Engineer: What is the target?

Analyst: A TlpA family protein disulfide reductase from unclassified Candidatus Eisenbacteria, possibly just one domain of it.

Engineer: The target sequence is: MSSGSLPRWIAFTTTALMLGAAVATAEAGDMMAPAFAVKTVDGKTLKLADLRNKPVILDFWATWCGPCRASMPDLNDMQARYGTKGLTVIGMSVDETGPAPVKRFAGQLGVKFTIAMANDEVLDAYGPIRSIPTTFFINRKGEIVRRVIGRIDTETMNAYVQEILE

The starting binder, a nanobody numbered sequentially along its chain, is: QVQLVESGGGLVQPGGSLRLSCAASRSLGIGYRVGWYRQAPGKERESVASHRTGYPAEYADSVKGRFTISRDNAKNTVYLQMNSLKPEDTAVYYCTTTRTFSGVESWGQGTQVTVSS

The two are predicted to dock like this:
Amino acid sequence: MSSGSLPRWIAFTTTALMLGAAVATAEAGDMMAPAFAVKTVDGKTLKLADLRNKPVILDFWATWCGPCRASMPDLNDMQARYGTKGLTVIGMSVDETGPAPVKRFAGQLGVKFTIAMANDEVLDAYGPIRSIPTTFFINRKGEIVRRVIGRIDTETMNAYVQEILE
Amino acid sequence: QVQLVESGGGLVQPGGSLRLSCAASRSLGIGYRVGWYRQAPGKERESVASHRTGYPAEYADSVKGRFTISRDNAKNTVYLQMNSLKPEDTAVYYCTTTRTFSGVESWGQGTQVTVSS
């Protein structure tokens, strides 16, 4: 049995050592929630700064938005279940009609959480808000943990609230 | 301030179509009403079309059924589709925005539309 002779030429295998530079990736969804100062439908000033160390659900909505209205029972339930743990649910209305019609509409829906009127500044700071509902889940450190465009089902709502209660 | 740049104007025969575009320097989302105005030679400026999120588009009676305002939010662009054009539609067309709560307006430089045989 004769063994085959190996060629004497050496194939260069270029091993490209990919030195991955550790690019510091900005953590998506963990940026600081922008400050705001708005009026509630009762005329009181509401500032994000007044909610330090509290978990916040900030929901952009309007009275003319069907999917927004369909989400209100779940938001009520979150406020009822977790209010004693500091949760504050805020319905940030983008209605142009002013606070009185929005207050009446929210009352007719049985809304039990805070309703506030958006201004251009909050829309710029949290924007672009291209469609509603758009919901921000803000933890006790003031970080946006989740931003959700569109209706949130009950299971997802519960999961996201648990993430900000810590 | 939003900066607005119109394009797509030109010369077209009666019965023709044009699509005007308006590029915005920033996203226009819910915080902005958008619109189109026109000014014919020797005439006052008039509203042609407007839109705000959650409401039907509004049109001047003279253009209803022929013109359509729309947006492409991914491109920060507002459109005016103009069909069945008439010589009376000859004007400079302006894109506008209005801030939803403060009412601050921004205007483009205008684009000429000429409908002529």

Where does it sit?

Analyst: On the target's loop residues Trp64, Val94 to Glu96, Ala118, Asn119 and Pro128 to Ile132, plus helical Asp120, Glu121, Leu123 and Asp124. The site mixes hydrophobic and acidic side chains, with a positive charge at Arg130. Structures and binding outcomes alike are computer predictions, not measurements.

Engineer: Every mutation is in the binder. What do p.Arg52Ile and p.Gly54Ala do in CDR2?

Analyst: Arg52 forms a salt bridge with the target's Glu96, and Gly54 grazes its Trp64. Predicted binding is much weaker. Ala54 packs against Trp64, but Ile52 hardly reaches Glu96. The lost charge pair is a plausible cause, though neither mutation appears alone.

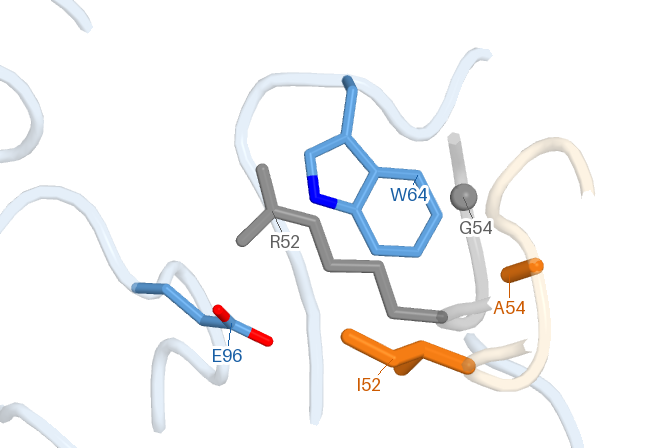
Mutations p.Arg52Ile and p.Gly54Ala by the target's Trp64 and Glu96, with old side chains gray, new ones orange and target residues blue. In every panel, a dashed line is a polar contact in that particular model; the text goes by what most predictions agree on, which may be fewer bonds.

Engineer: And p.Ser27Ala with p.Gly31Asn in CDR1?

Analyst: Ser27 rests on the target's Pro128 and hydrogen-bonds to Arg130, while Gly31 only brushes Asp120 and Leu123. This is a predicted gain, and the mutant becomes the baseline. Ala27 keeps only the Pro128 contact, but Asn31 hydrogen-bonds to Asp120 and Asp124 and packs on Leu123. An amide can donate bonds to acids, which may explain the pair's benefit.

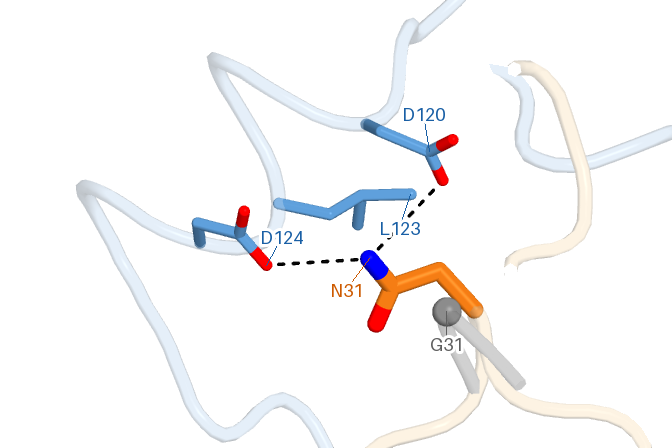
Mutation p.Gly31Asn with the target's Asp120, Leu123 and Asp124.

Engineer: What about p.Thr53Trp with p.Phe101Tyr?

Analyst: Thr53 skims the target's Trp64. Phe101, in CDR3, packs on Val94, Glu96, Asn119, Asp120 and Leu123, and its backbone bonds to Asp120. The pair is predicted to be deleterious. Trp53 lies against Arg130, and Tyr101 bonds to the Val94 backbone but leaves Glu96. The binder's Asn31 also loses its Asp120 bond, so the added bulk may unsettle nearby contacts.

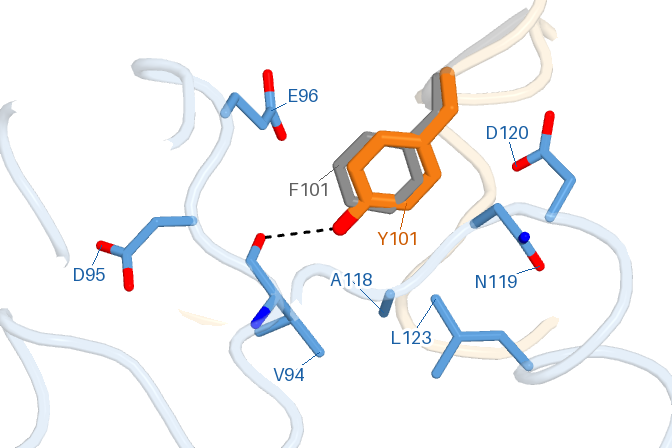
Mutation p.Phe101Tyr, with the old binder overlaid on the new pose, among the target's Val94, Glu96, Asp120 and Leu123.

Engineer: How does p.Ile30Phe with p.Asn31Tyr fare?

Analyst: Ile30 nestles among the target's Trp64, Val94, Leu123, Ile129 and Ile132, with a backbone-to-backbone bond to Ile129. Asn31 holds Asp120 and Asp124. The mutant is far less likely to bind, by the model. Its placement is too uncertain to read contacts from, though two adjacent rings might crowd the site.

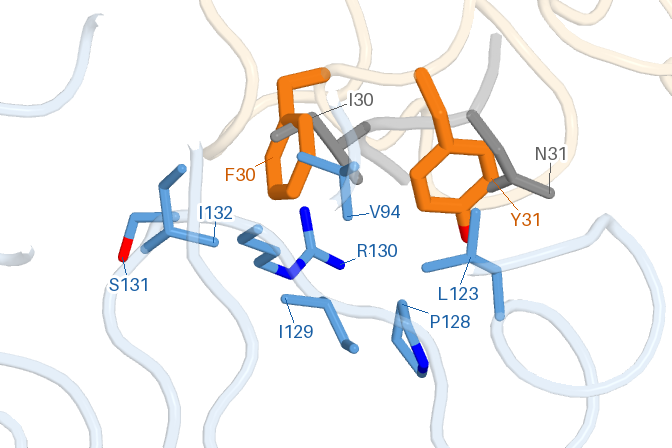
Mutations p.Ile30Phe and p.Asn31Tyr near the target's Val94, Leu123, Ile129 and Ile132.

Engineer: Take p.Arg52Asn with p.Phe101Leu.

Analyst: Arg52 pairs with the target's Glu96, and Phe101 spans Val94 to Leu123. The result is a predicted loss. Asn52 offers Glu96 only an uncharged hydrogen bond. Leu101 loses Val94, Asp120 and Leu123, and the binder's Asn31 lets go of both aspartates. Either mutation could be responsible.

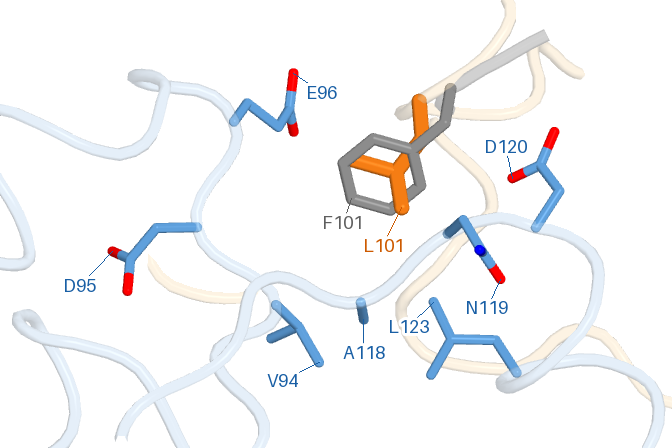
Mutation p.Phe101Leu beside the target's Val94, Glu96, Ala118 and Asn119.

Engineer: What if p.Ile30Phe comes with p.Asn31Arg?

Analyst: Ile30 fills the target's hydrophobic patch, and Asn31 bonds to its two aspartates. Predicted binding is weaker. Arg31 forms salt bridges with both, but Phe30 lacks the Leu123 contact and the Ile129 backbone bond. Fit may matter more here than added charge.

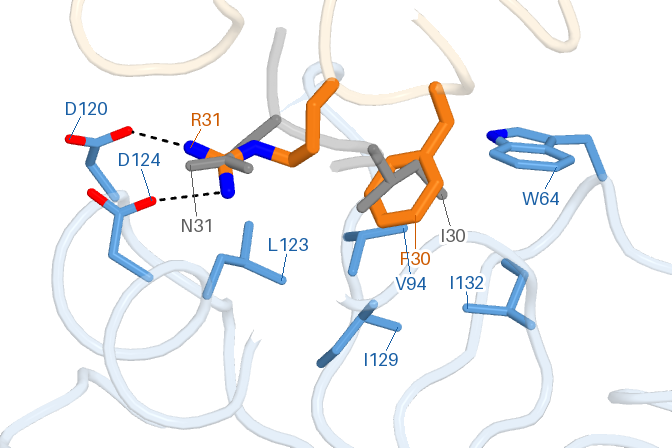
Mutations p.Ile30Phe and p.Asn31Arg with the target's Trp64, Asp120, Asp124 and Ile129.

Engineer: And p.Ile30Phe with p.Phe101Arg?

Analyst: Both original residues touch the target's Val94 and Leu123. This combination is predicted to be damaging. Phe30 keeps the Ile129 backbone bond here, and Arg101 forms a salt bridge with Glu96. Neither packs on Leu123, however, so poorer hydrophobic coverage may outweigh the new charge pair.

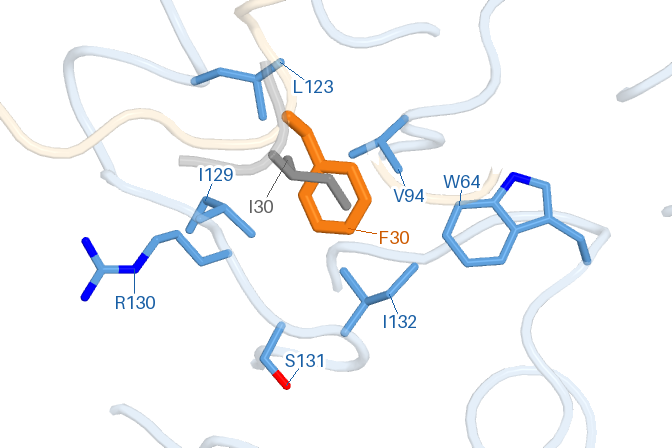
Mutation p.Ile30Phe among the target's Trp64, Val94, Leu123 and Ile129.

Engineer: What does p.Asn31Lys do alone?

Analyst: Asn31 bonds to the target's Asp120 and Asp124 and leans on Leu123. Replacing it brings a large predicted loss. Lys31 keeps Leu123 and forms a salt bridge with Asp124, but misses Asp120. The compact amide apparently suits this spot better than a long, flexible cation.

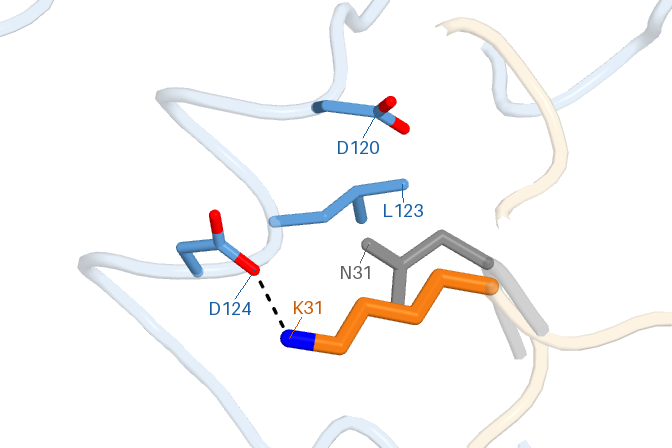
Mutation p.Asn31Lys with the target's Asp120, Leu123 and Asp124.

Engineer: How about p.Arg99Gln with p.Phe101His in CDR3?

Analyst: Arg99 makes salt bridges with the target's Asp120 and Asp124, and Phe101 packs from Val94 across to Leu123. The pair is predicted to be neutral, so the baseline stays. Gln99 hydrogen-bonds to Asp124, and His101 retains Asn119 and Asp120. The binder's Arg26 and Tyr32 pick up bonds to Asp124, perhaps compensating.

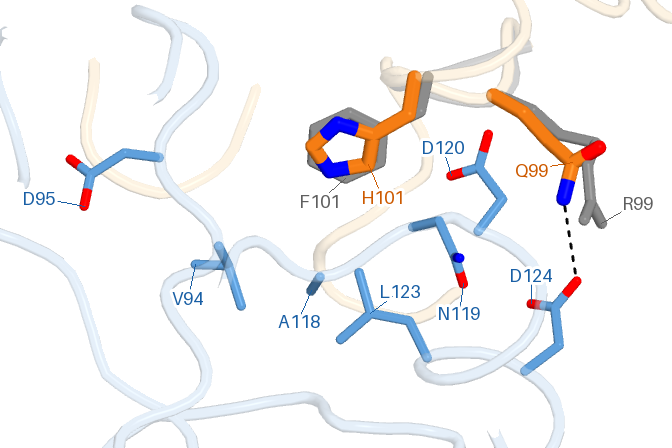
Mutations p.Arg99Gln and p.Phe101His near the target's Asn119, Asp120 and Asp124.

Engineer: And p.Tyr32Leu in CDR1?

Analyst: Tyr32 makes only glancing contact with the target's Asp124. The mutant is less likely to bind, by the model. Leu32 has no lasting target contact, and the binder's Ile30 and Phe101 both slip off Val94. The tyrosine may brace those residues.

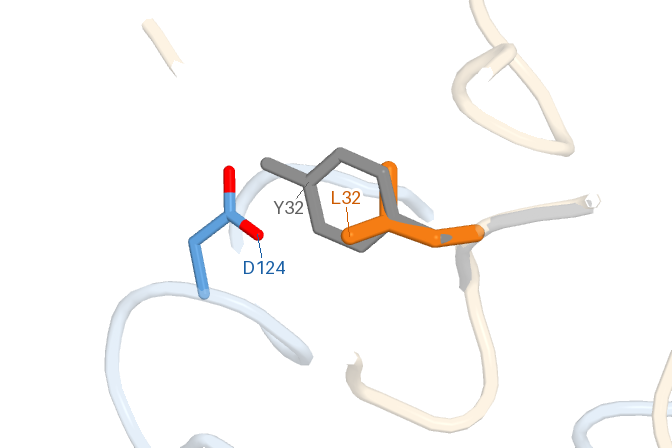
Mutation p.Tyr32Leu beside the target's Asp124.

Engineer: What comes of p.Leu28Thr with p.Gly54Tyr?

Analyst: Leu28, in CDR1, brushes the target's Arg130, and Gly54 brushes Trp64. Predicted binding is about unchanged, and neither is kept. Thr28 stays peripheral, while Tyr54 packs on Trp64, Ser131 and Ile132 and bonds to the Ile132 backbone. Losses elsewhere, including the salt bridge from the binder's Arg99 to Asp120, may offset that.

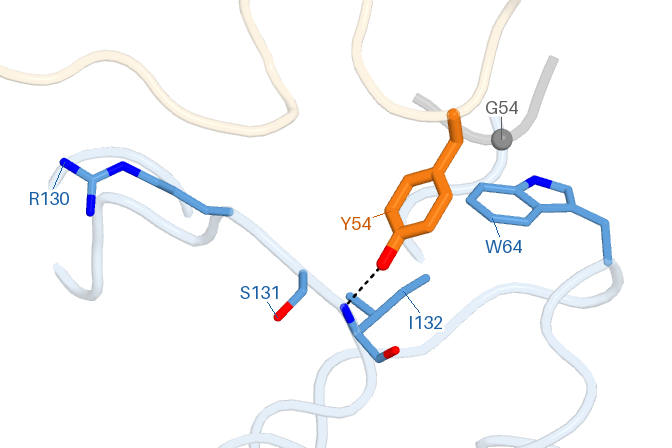
Mutation p.Gly54Tyr with the target's Trp64, Arg130, Ser131 and Ile132.

Engineer: Consider p.Ile30Leu with p.Phe101Arg.

Analyst: Ile30 reaches from the target's Trp64 to Ile132, and shares Val94 and Leu123 with Phe101. These mutations are predicted to be strongly deleterious. Leu30 loses Trp64 and Ile132. Arg101 again pairs with Glu96, but no longer packs on Val94 or Asn119. Thinner packing at both positions is a likely reason.

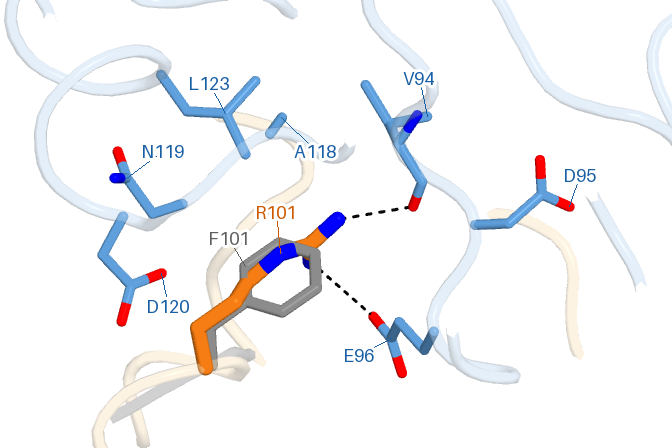
Mutation p.Phe101Arg near the target's Val94, Glu96, Asp120 and Leu123.

Engineer: And p.Tyr55His in CDR2?

Analyst: Tyr55 lies against the target's Trp64. The swap is predicted to be tolerated, with no real change, and is not kept. His55 makes the same contact, suggesting that either ring serves.

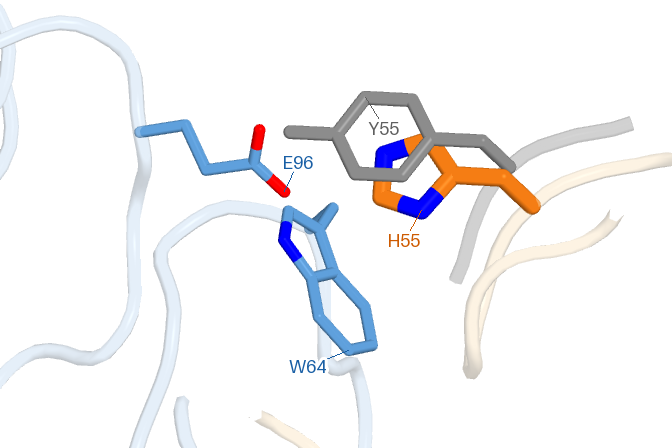
Mutation p.Tyr55His with the target's Trp64 and Glu96.

Engineer: What about p.Gly54Tyr by itself?

Analyst: Gly54 has only its faint contact with the target's Trp64. Predicted binding is stronger, and this becomes the baseline. Tyr54 covers Trp64, Ser131 and Ile132 and bonds to the Ile132 backbone, so it probably adds both packing and a polar anchor. The binder's Tyr32 also engages Asp124. By inference, p.Leu28Thr masks this benefit in the double mutant.

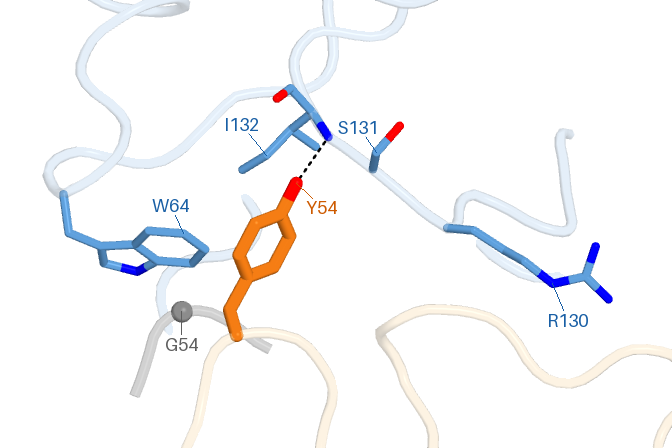
Mutation p.Gly54Tyr against the target's Trp64, Ser131 and Ile132.

Engineer: How do p.Thr53Tyr and p.Val104Glu fare?

Analyst: Thr53 now grazes the target's Arg130, and Val104, in CDR3, has no stable target contact. Together they are predicted to be advantageous, and both join the baseline. Tyr53 packs on Arg130 and hydrogen-bonds to it, and aromatic rings suit arginine's flat, charged end. Glu104 stays off the target, so contacts reveal no role for it, though one cannot be excluded.

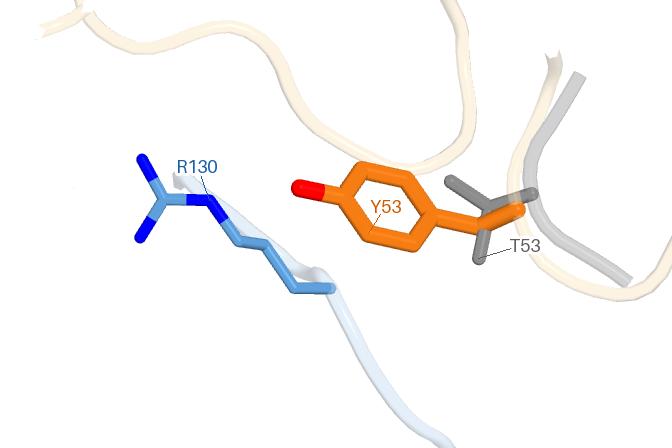
Mutation p.Thr53Tyr beside the target's Arg130.

Engineer: And p.Arg52His with p.Arg99His?

Analyst: These arginines form salt bridges with the target's Glu96 and Asp124, respectively. The predicted loss is large. His52 loses contact, His99 only packs on Asp120, and the binder's Asn31 drops its Asp120 bond. Histidine is shorter and mostly uncharged, which probably explains why both bridges vanish.

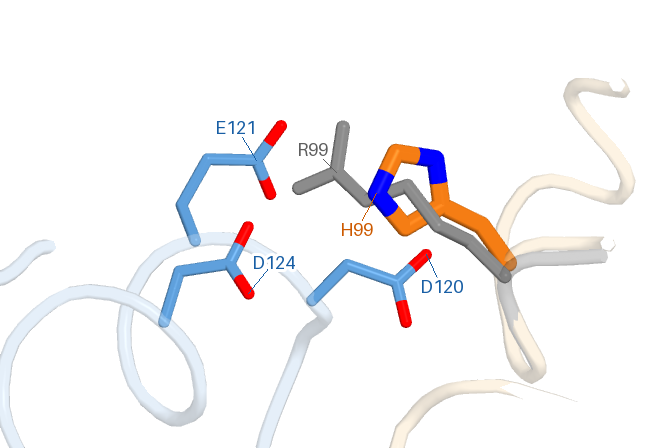
Mutation p.Arg99His near the target's Asp120, Glu121 and Asp124.

Engineer: Which design comes out best?

Analyst: The one carrying p.Ser27Ala, p.Gly31Asn, p.Thr53Tyr, p.Gly54Tyr and p.Val104Glu. Its predicted binding is far stronger than the starting design's, with a confidently modelled interface. Its sequence is: QVQLVESGGGLVQPGGSLRLSCAASRALGINYRVGWYRQAPGKERESVASHRYYYPAEYADSVKGRFTISRDNAKNTVYLQMNSLKPEDTAVYYCTTTRTFSGEESWGQGTQVTVSS

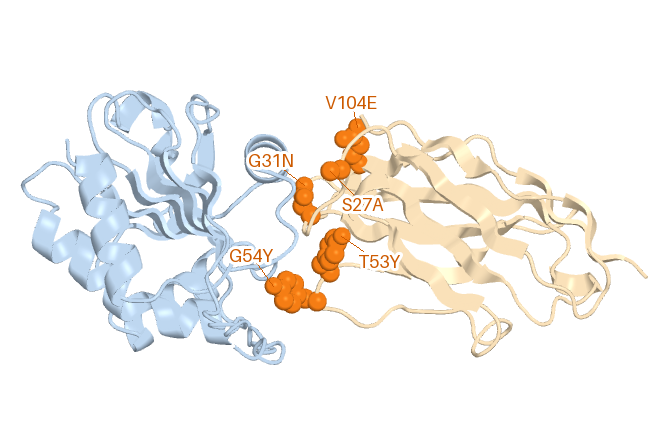
The final complex, with the target pale blue, the binder pale orange and side chains that differ from the start as orange spheres.

Engineer: So what does this target want from a binder?

Analyst: The predictions favor polar partners for its acids: the binder's Asn31 between Asp120 and Asp124, Tyr32 and Arg26 at Asp124, and Arg52 at Glu96. They favor Ile30 against the target's Ile129 and Ile132, and Phe101 across its Val94 and Leu123. Binder tyrosines at 53 and 54 suit the target's Arg130 and its Trp64 and Ile132 patch, respectively. Histidine is tolerated at binder position 55, and at 101 alongside Gln99.

They disfavor Lys31 and Leu32, each damaging alone. Every mutant that replaces Ile30 or Arg52, or puts arginine at 101, also loses, though always with a second mutation present. Adding positive charge at the expense of a close fit is not favored, even on this acidic surface.